# Fitting a Nanobody to a Bacterial Integrase

An arginine projects from a helix of our target, an integrase from Pseudomonadaceae, and meets a phenylalanine, a leucine and a glutamate of the starting nanobody. Every structure and binding effect here is inferred by computation, not observed.

Target: MLTRELNHKIHLYKSRGGKTSRKRAARRMLEFVEWCNCDAHQTGKKHVHKFFEAKEFAPSTARDYWYAIKMLWELMDRVGEPPKPERMKAYD

Starting nanobody: DVQLQASGGGSVQAGGSLRLSCVASQNIDTFHFMGWYRQVPGSQRERVALIDDDDTEYAGSVEGRFTISRDNAKNSIYLQMNNLKPEDSAVYYCRAYGTRYYWGQGTQVTVSS

In silico complex, binder last:
């Protein structure tokens, strides 16, 4: 679930540039938070590992979700990036 | 508390059409997105369609046959279901994401051969 402040930041993120890509990234952020079943600020590296283990995404889809989680962490003012899943590395 | 009221279910013959409605108790532009899900007894709820403003997404099994839409003035979303098949028979639920998920009560859709 989201705090009021983070909810507002995600709404602002979605409204910038009027781009469909931001709406879809925000949806992926919220799907990750829902899957974790906790407050978004409580999500961590273990949640990210377990999420990608459970979902078994194709490499391009894994990249999209990893990027969404990275943006979510930036909106929460976190230092550093979420761990990259192994499947995503096929595109690096 | 957010309330979602789904309606419009019923029985139709294969190839027929139905239109589902979901009315929210608050302004739907405050949600991040809304959607339709369906459930057959003994299975998990599966996603059918999502809408975020003008951006829509569909499950592959319904793409080209179903259309999700919204009407902000009526605080509603809709699901137009065309060319219905027996495998579309299920209880249909609407859902919204505010600061968390909210579920509506289901509406039964039954498609006869």
């Amino acid at each position: 679930m989201l705090t009021r402040e983070l909810n507002h930041k995600i709404h602002l993120y979605k409204s910038r540039g009027g781009k469909t890509s931001r709406k879809r990234a925000a949806r992926r952020m919220l799907e990750f938070v829902e899957w974790c079943n906790c407050d978004a600020h409580q999500t961590g590296k273990k949640h990210v590992h377990k999420f990608f283990e459970a979902k078994e995404f194709a490499p391009s889809t894994a990249r999209d979700y990893w990027y969404a989680i990275k943006m979510l962490w930036e909106l929460m003012d976190r230092v550093g990036e979420p761990p990259k899943p192994e499947r995503m590395k096929a595109y690096d | 508390d957010v309330q979602l009221q789904a309606s419009g279910g019923g029985s139709v013959q294969a190839g027929g059409s139905l239109r589902l409605s979901c009315v929210a108790s608050q302004n739907i532009d405050t949600f991040h997105f809304m959607g339709w899900y369906r459930q057959v007894p003994g299975s998990q709820r599966e996603r059918v369609a999502l809408i975020d403003d003008d951006d829509t997404e569909y499950a592959g099994s319904v793409e080209g046959r179903f259309t999700i839409s919204r009407d902000n003035a009526k605080n509603s979303i809709y699901l137009q279901m065309n060319n219905l098949k027996p495998e579309d028979s299920a209880v249909y639920y609407c859902r919204a994401y505010g600061t968390r998920y909210y579920w509506g009560q289901g509406t039964q859709v039954t498609v006869s051969s």

That arginine is R27. Around it the target offers basic K14, K23, R24 and R28, hydrophobic L2, I10 and L30, and acidic E31 and E34. Numbering is sequential along each chain, without an antibody scheme. Each design makes one swap in the best binder so far, called the reference.

## 1. Y97F

Binder Y97, in CDR3, rests against target L2 and L30. After Y97F, does the nanobody bind more or less avidly?

Less avidly, the prediction suggests. Phenylalanine keeps both leucine contacts, so the missing hydroxyl presumably matters, although the contacts do not show how.

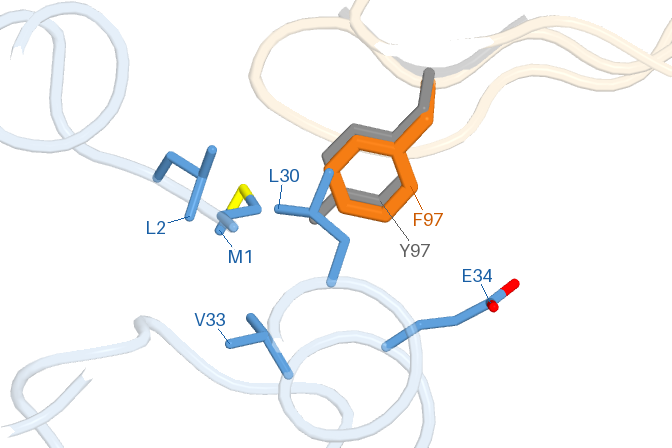
Y97F, with the old side chain gray, the new one orange, and target M1, L2, L30, V33 and E34 blue. Here and below, any dashes link polar atoms that lie close in one sampled model; the discussion ignores those that don't recur across predictions.

## 2. R95Y

Binder R95, also in CDR3, has no steady contact with the target. True or false: the R95Y design and the reference bind about equally?

False; the design is predicted to bind better. Tyrosine lies against target E34 and hydrogen-bonds to it, while binder H32 engages target K14 more fully. These gains probably outweigh a lost salt bridge from binder D55 to target R24. R95Y joins the reference.

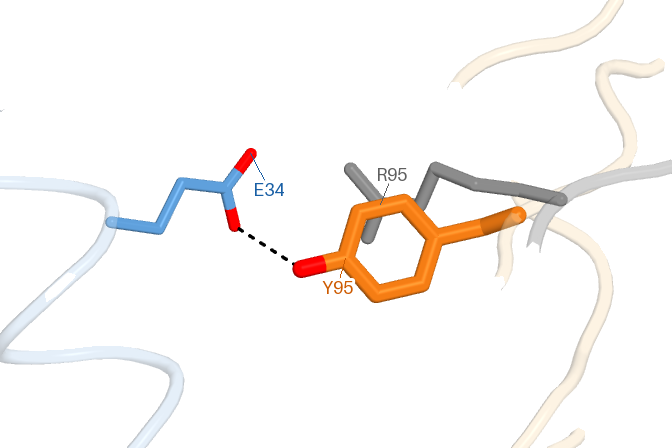
R95Y beside target E34.

## 3. F33W

In CDR1, binder F33 lies against target R27 and L30. Is F33W favourable or unfavourable for binding?

Unfavourable, as modelled. Tryptophan touches the same pair, but the binder's framework R47 loses a hydrogen bond to target Y65. The larger ring may nudge its neighbours out of place.

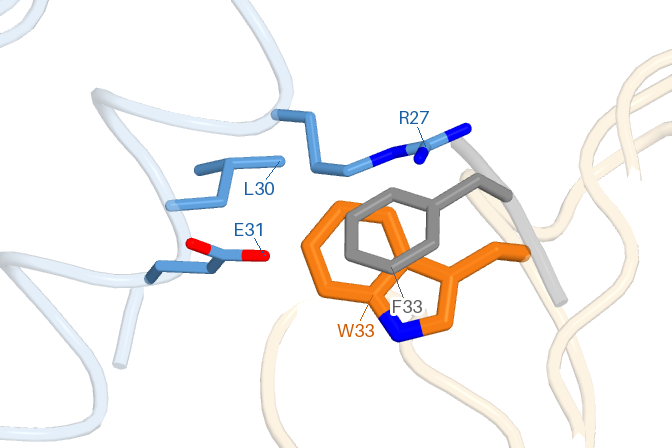
F33W with target R27, L30 and E31.

## 4. T30L

Binder T30, in CDR1, only grazes target H11. Is it true that T30L makes a weaker binder?

It is: predicted binding weakens. Leucine still hardly reaches H11, and binder H32 loses part of its hold on target K14. Perhaps this loop prefers a small polar residue here.

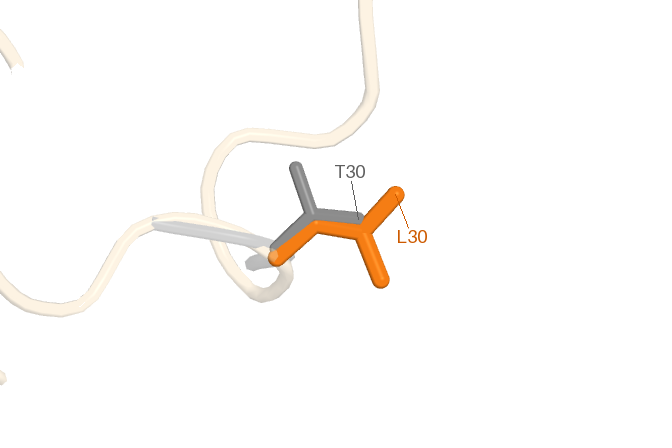
T30L, with no target residue near enough to draw.

## 5. T30V

Valine has nearly the shape of that threonine at the fringe of target H11. Does T30V tighten or loosen binding?

It loosens it, by prediction, even though the backbone now hydrogen-bonds to H11. The contacts do not explain this. Both swaps at this position remove a hydroxyl, which may be their shared cost.

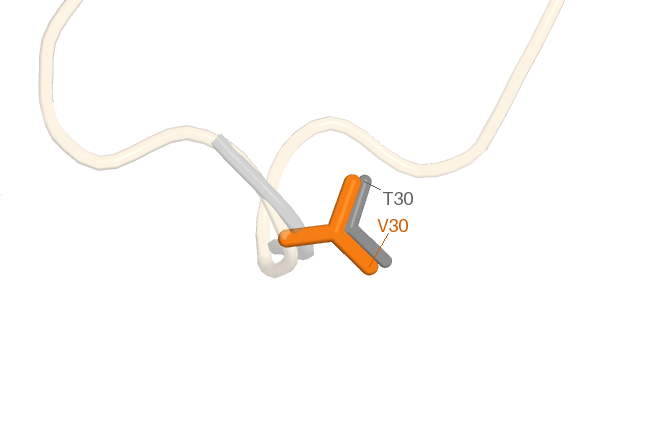
T30V, with no target residue within drawing distance.

## 6. D55R

In CDR2, binder D55 leans on target K23 and forms a salt bridge with R27. Suppose we claim that the D55R design binds about as well as the reference. Does that hold?

No; it is predicted to bind far worse, and no reliable bound arrangement emerges. A positive side chain facing lysine and arginine probably turns attraction into repulsion.

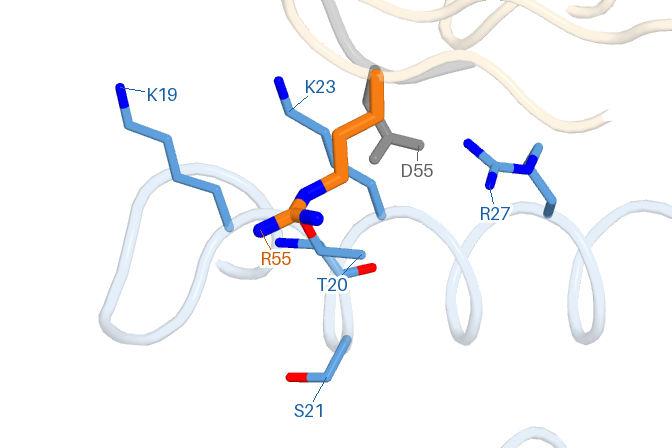
D55R laid onto the reference pose, near target T20, K23 and R27.

## 7. T99D

Binder T99, in CDR3, shares a backbone hydrogen bond with target L2 and touches N7. Does T99D help or hinder binding?

It hinders computed binding. The backbone bond survives, but the N7 contact goes, as does the bond from binder R47 to target Y65. Threonine's branched, neutral side chain may fit against N7 better than a carboxylate.

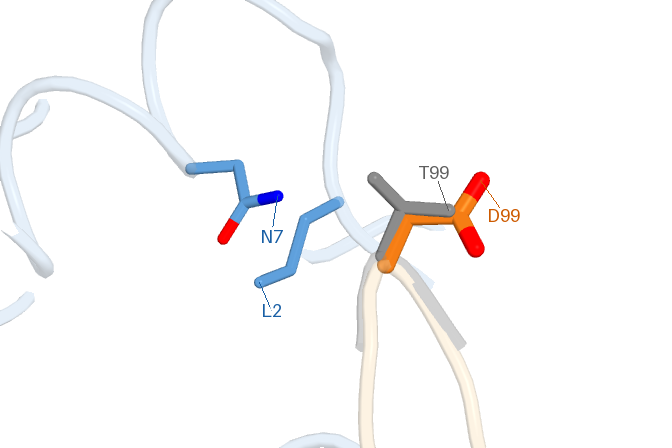
T99D with target L2 and N7.

## 8. H32D

Binder H32, in CDR1, hydrogen-bonds to target N7 and K14 and nestles among I10, H11, K14 and L30. True or false: H32D weakens binding?

True, and the predicted loss is large. The nanobody can no longer be placed with confidence. Aspartate likely fills this partly hydrophobic niche poorly, and burying its charge would be costly.

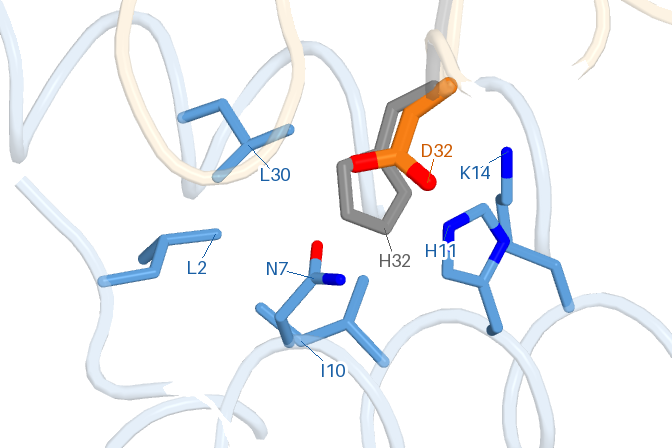
H32D overlaid on the reference pose, among target N7, I10, H11, K14 and L30.

## 9. R100A

Binder R100, in CDR3, lies against target M1. After R100A, is binding more avid or less?

Apparently neither; predicted binding looks unchanged. Alanine scarcely reaches M1, suggesting that this contact at the chain's end contributes little. The reference keeps R100.

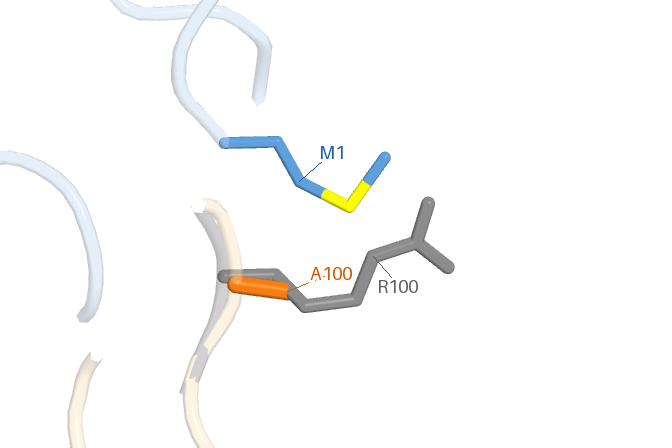
R100A beside target M1.

## 10. D53R

In the reference, binder D53 of CDR2 only brushes target K23. Is it fair to say that D53R leaves binding about equal?

No; modelled binding is far worse, with no dependable pose. Charges act at a distance, so even a lightly touching arginine could be repelled by K23.

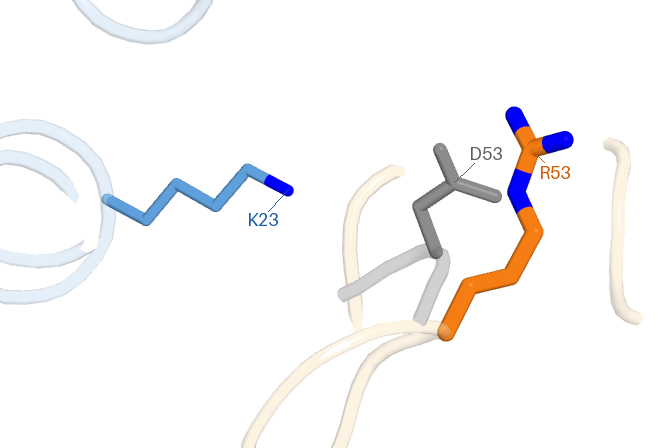
D53R beside target K23.

## 11. Y101D

Binder Y101, in CDR3, rests on target E34 and hydrogen-bonds to N37. Would you call Y101D favourable or unfavourable?

Favourable, according to the prediction. Aspartate still touches E34, but gives up the N37 bond and brings like charges together, while binder H32 loses some contact with target K14. Shedding a bulky ring may help, but the contacts do not explain the gain. The reference now carries R95Y and Y101D.

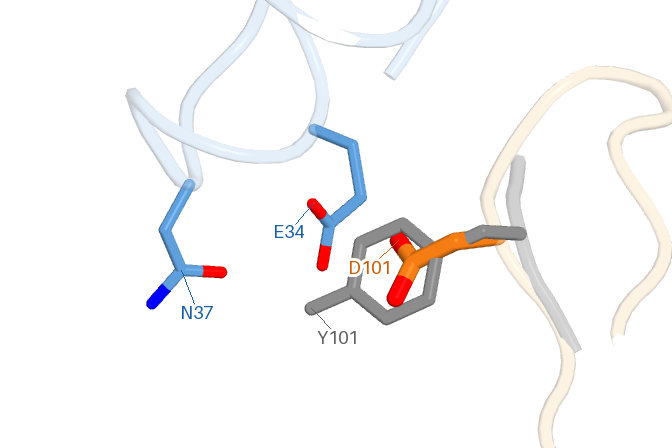
Y101D with target E34 and N37.

## 12. E57D

Binder E57, in CDR2, forms salt bridges with target R27 and R28. True or false: E57D makes the nanobody a weaker binder?

True; it is expected to be much weaker, and its placement becomes uncertain. Aspartate keeps the charge but is one methylene shorter, so reach probably matters.

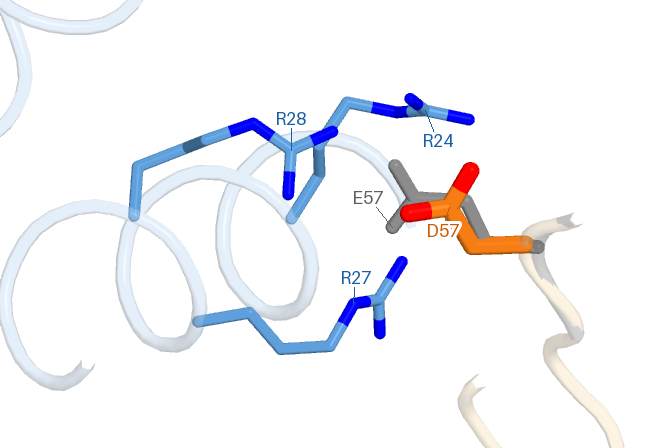
E57D laid onto the reference pose, with target R24, R27 and R28.

## 13. D101F

Binder D101 touches target E34, acid against acid. Does the nanobody hold more or less tightly after D101F?

Less tightly, as computed. Phenylalanine meets E34 without the like charge, yet binder E57 loses its salt bridge to target R28. Both aromatic residues trail aspartate here, which hints that a large ring is unwelcome.

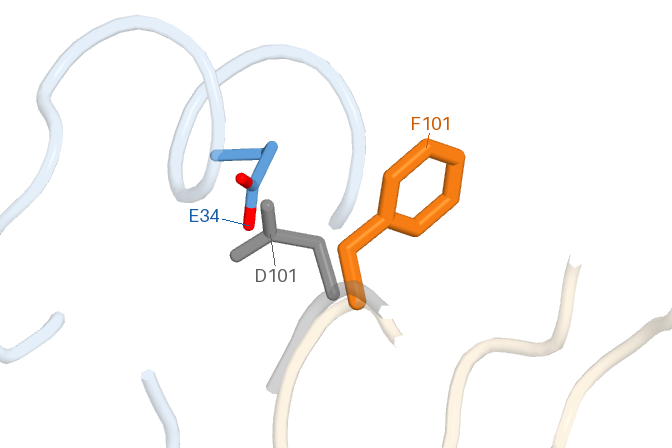
D101F beside target E34.

## 14. Y97K

Binder Y97 now contacts target E34 as well as L2 and L30. True or false: the Y97K design and the reference bind about equally?

False; predicted binding is far worse. Lysine keeps L30 and forms a salt bridge with E34, but loses L2, and the bridge from binder E57 to target R28 disappears. Taken with Y97F, this suggests that both ring and hydroxyl count.

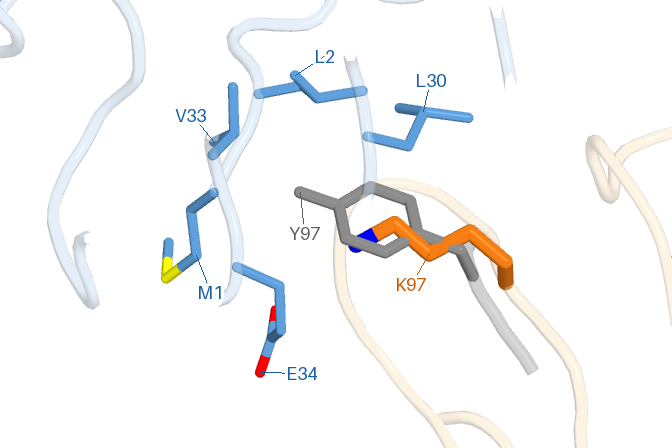
Y97K with target M1, L2, L30, V33 and E34.

## 15. E57Y

Return to binder E57, paired with target R27 and R28. Does E57Y work for binding or against it?

Strongly against it, in the prediction, and no trustworthy pose results. Tyrosine has length but no negative charge; alongside E57D, this implies that the arginines need both.

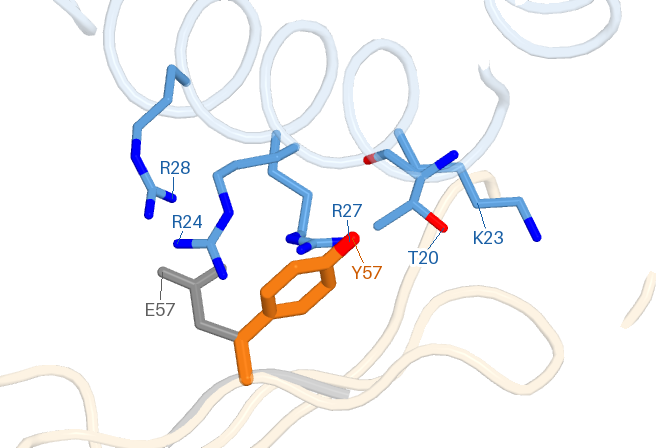
E57Y overlaid on the reference pose, near target R24, R27 and R28.

## 16. F33Q

Binder F33 still presses against target R27 and L30. Is it true that F33Q weakens binding?

Yes, computed binding falls sharply, leaving the bound arrangement unresolved. Flexible, polar glutamine probably cannot replace a flat hydrophobic face. Since tryptophan also falls short, ring size seems to matter too.

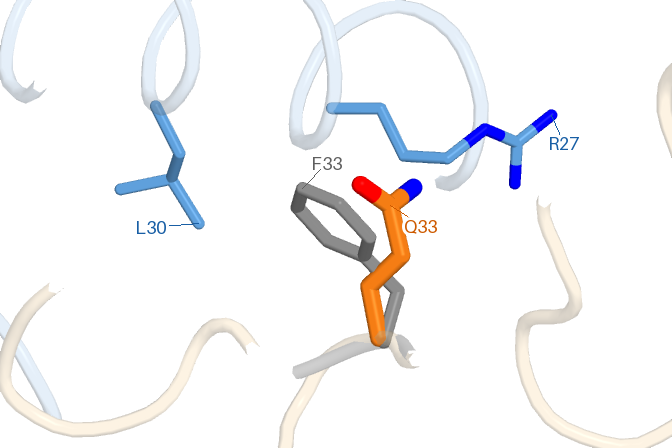
F33Q laid onto the reference pose, with target R27 and L30.

## 17. D54N

Binder D54, in CDR2, makes a salt bridge with target K23. After D54N, is the target bound more or less avidly?

Much less avidly, the modelling suggests, with no convincing placement. Asparagine has nearly the same shape, which points to the lost charge as the cause.

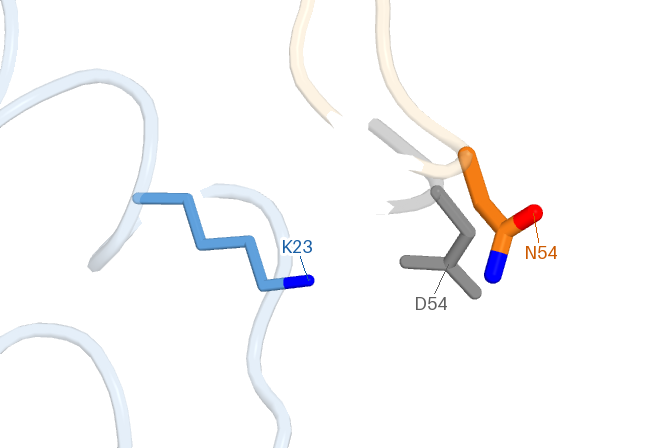
D54N beside target K23.

## 18. G98N

Binder G98, in CDR3, makes only glancing contact with target L2 and N7. Would you agree that the G98N design binds about as well as the reference?

The prediction disagrees: it binds far worse and has no well-defined pose. There may be no room for a side chain, or the loop may need glycine's backbone freedom.

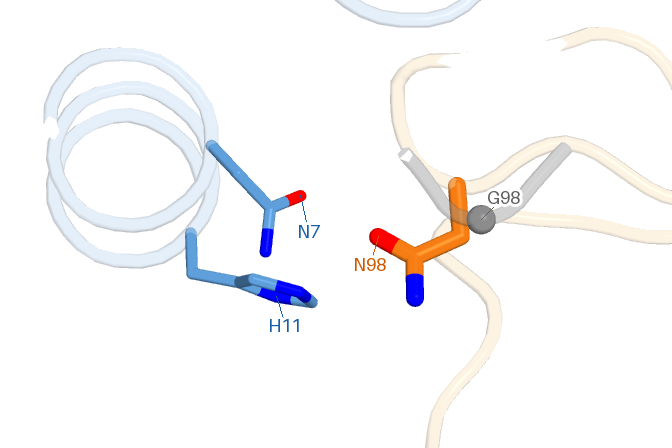
G98N overlaid on the reference pose, with target N7 and H11.

## What this target asks of a binder

The best design carries R95Y and Y101D. It is predicted to bind far better than the starting nanobody, with a confidently modelled interface.

Final nanobody: DVQLQASGGGSVQAGGSLRLSCVASQNIDTFHFMGWYRQVPGSQRERVALIDDDDTEYAGSVEGRFTISRDNAKNSIYLQMNNLKPEDSAVYYCYAYGTRDYWGQGTQVTVSS

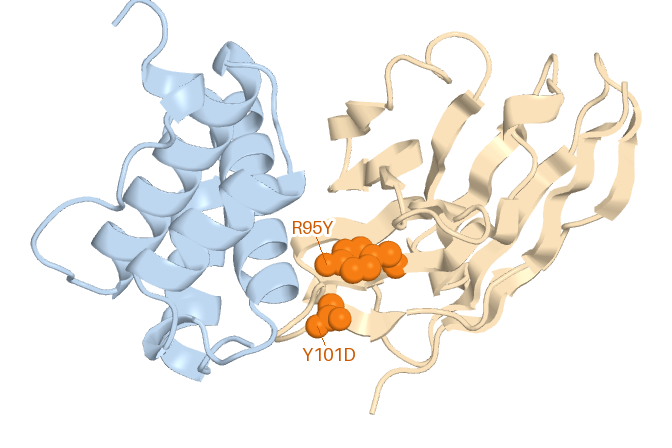
The final complex, with the target pale blue, the binder pale orange, and the R95Y and Y101D side chains as orange spheres.

The predictions favour an acidic CDR2 facing the target's basic patch. Binder D52 pairs with target K14, D53 and D54 with K23, D55 with R27, and E57 with R27 and R28. Position 57 appears to need glutamate's length as well as its charge.

They also favour particular rings around target L30: histidine at binder position 32, phenylalanine at 33 and tyrosine at 97. Near target E34, they prefer tyrosine at binder position 95 and aspartate over either aromatic tried at 101. Elsewhere in the binder, glycine suits 98 and threonine suits 30 and 99, while 100 tolerates alanine.

They argue against neutralising or reversing the CDR2 acids, enlarging or removing the rings around target L30, and assuming that a residue with little contact is free to change.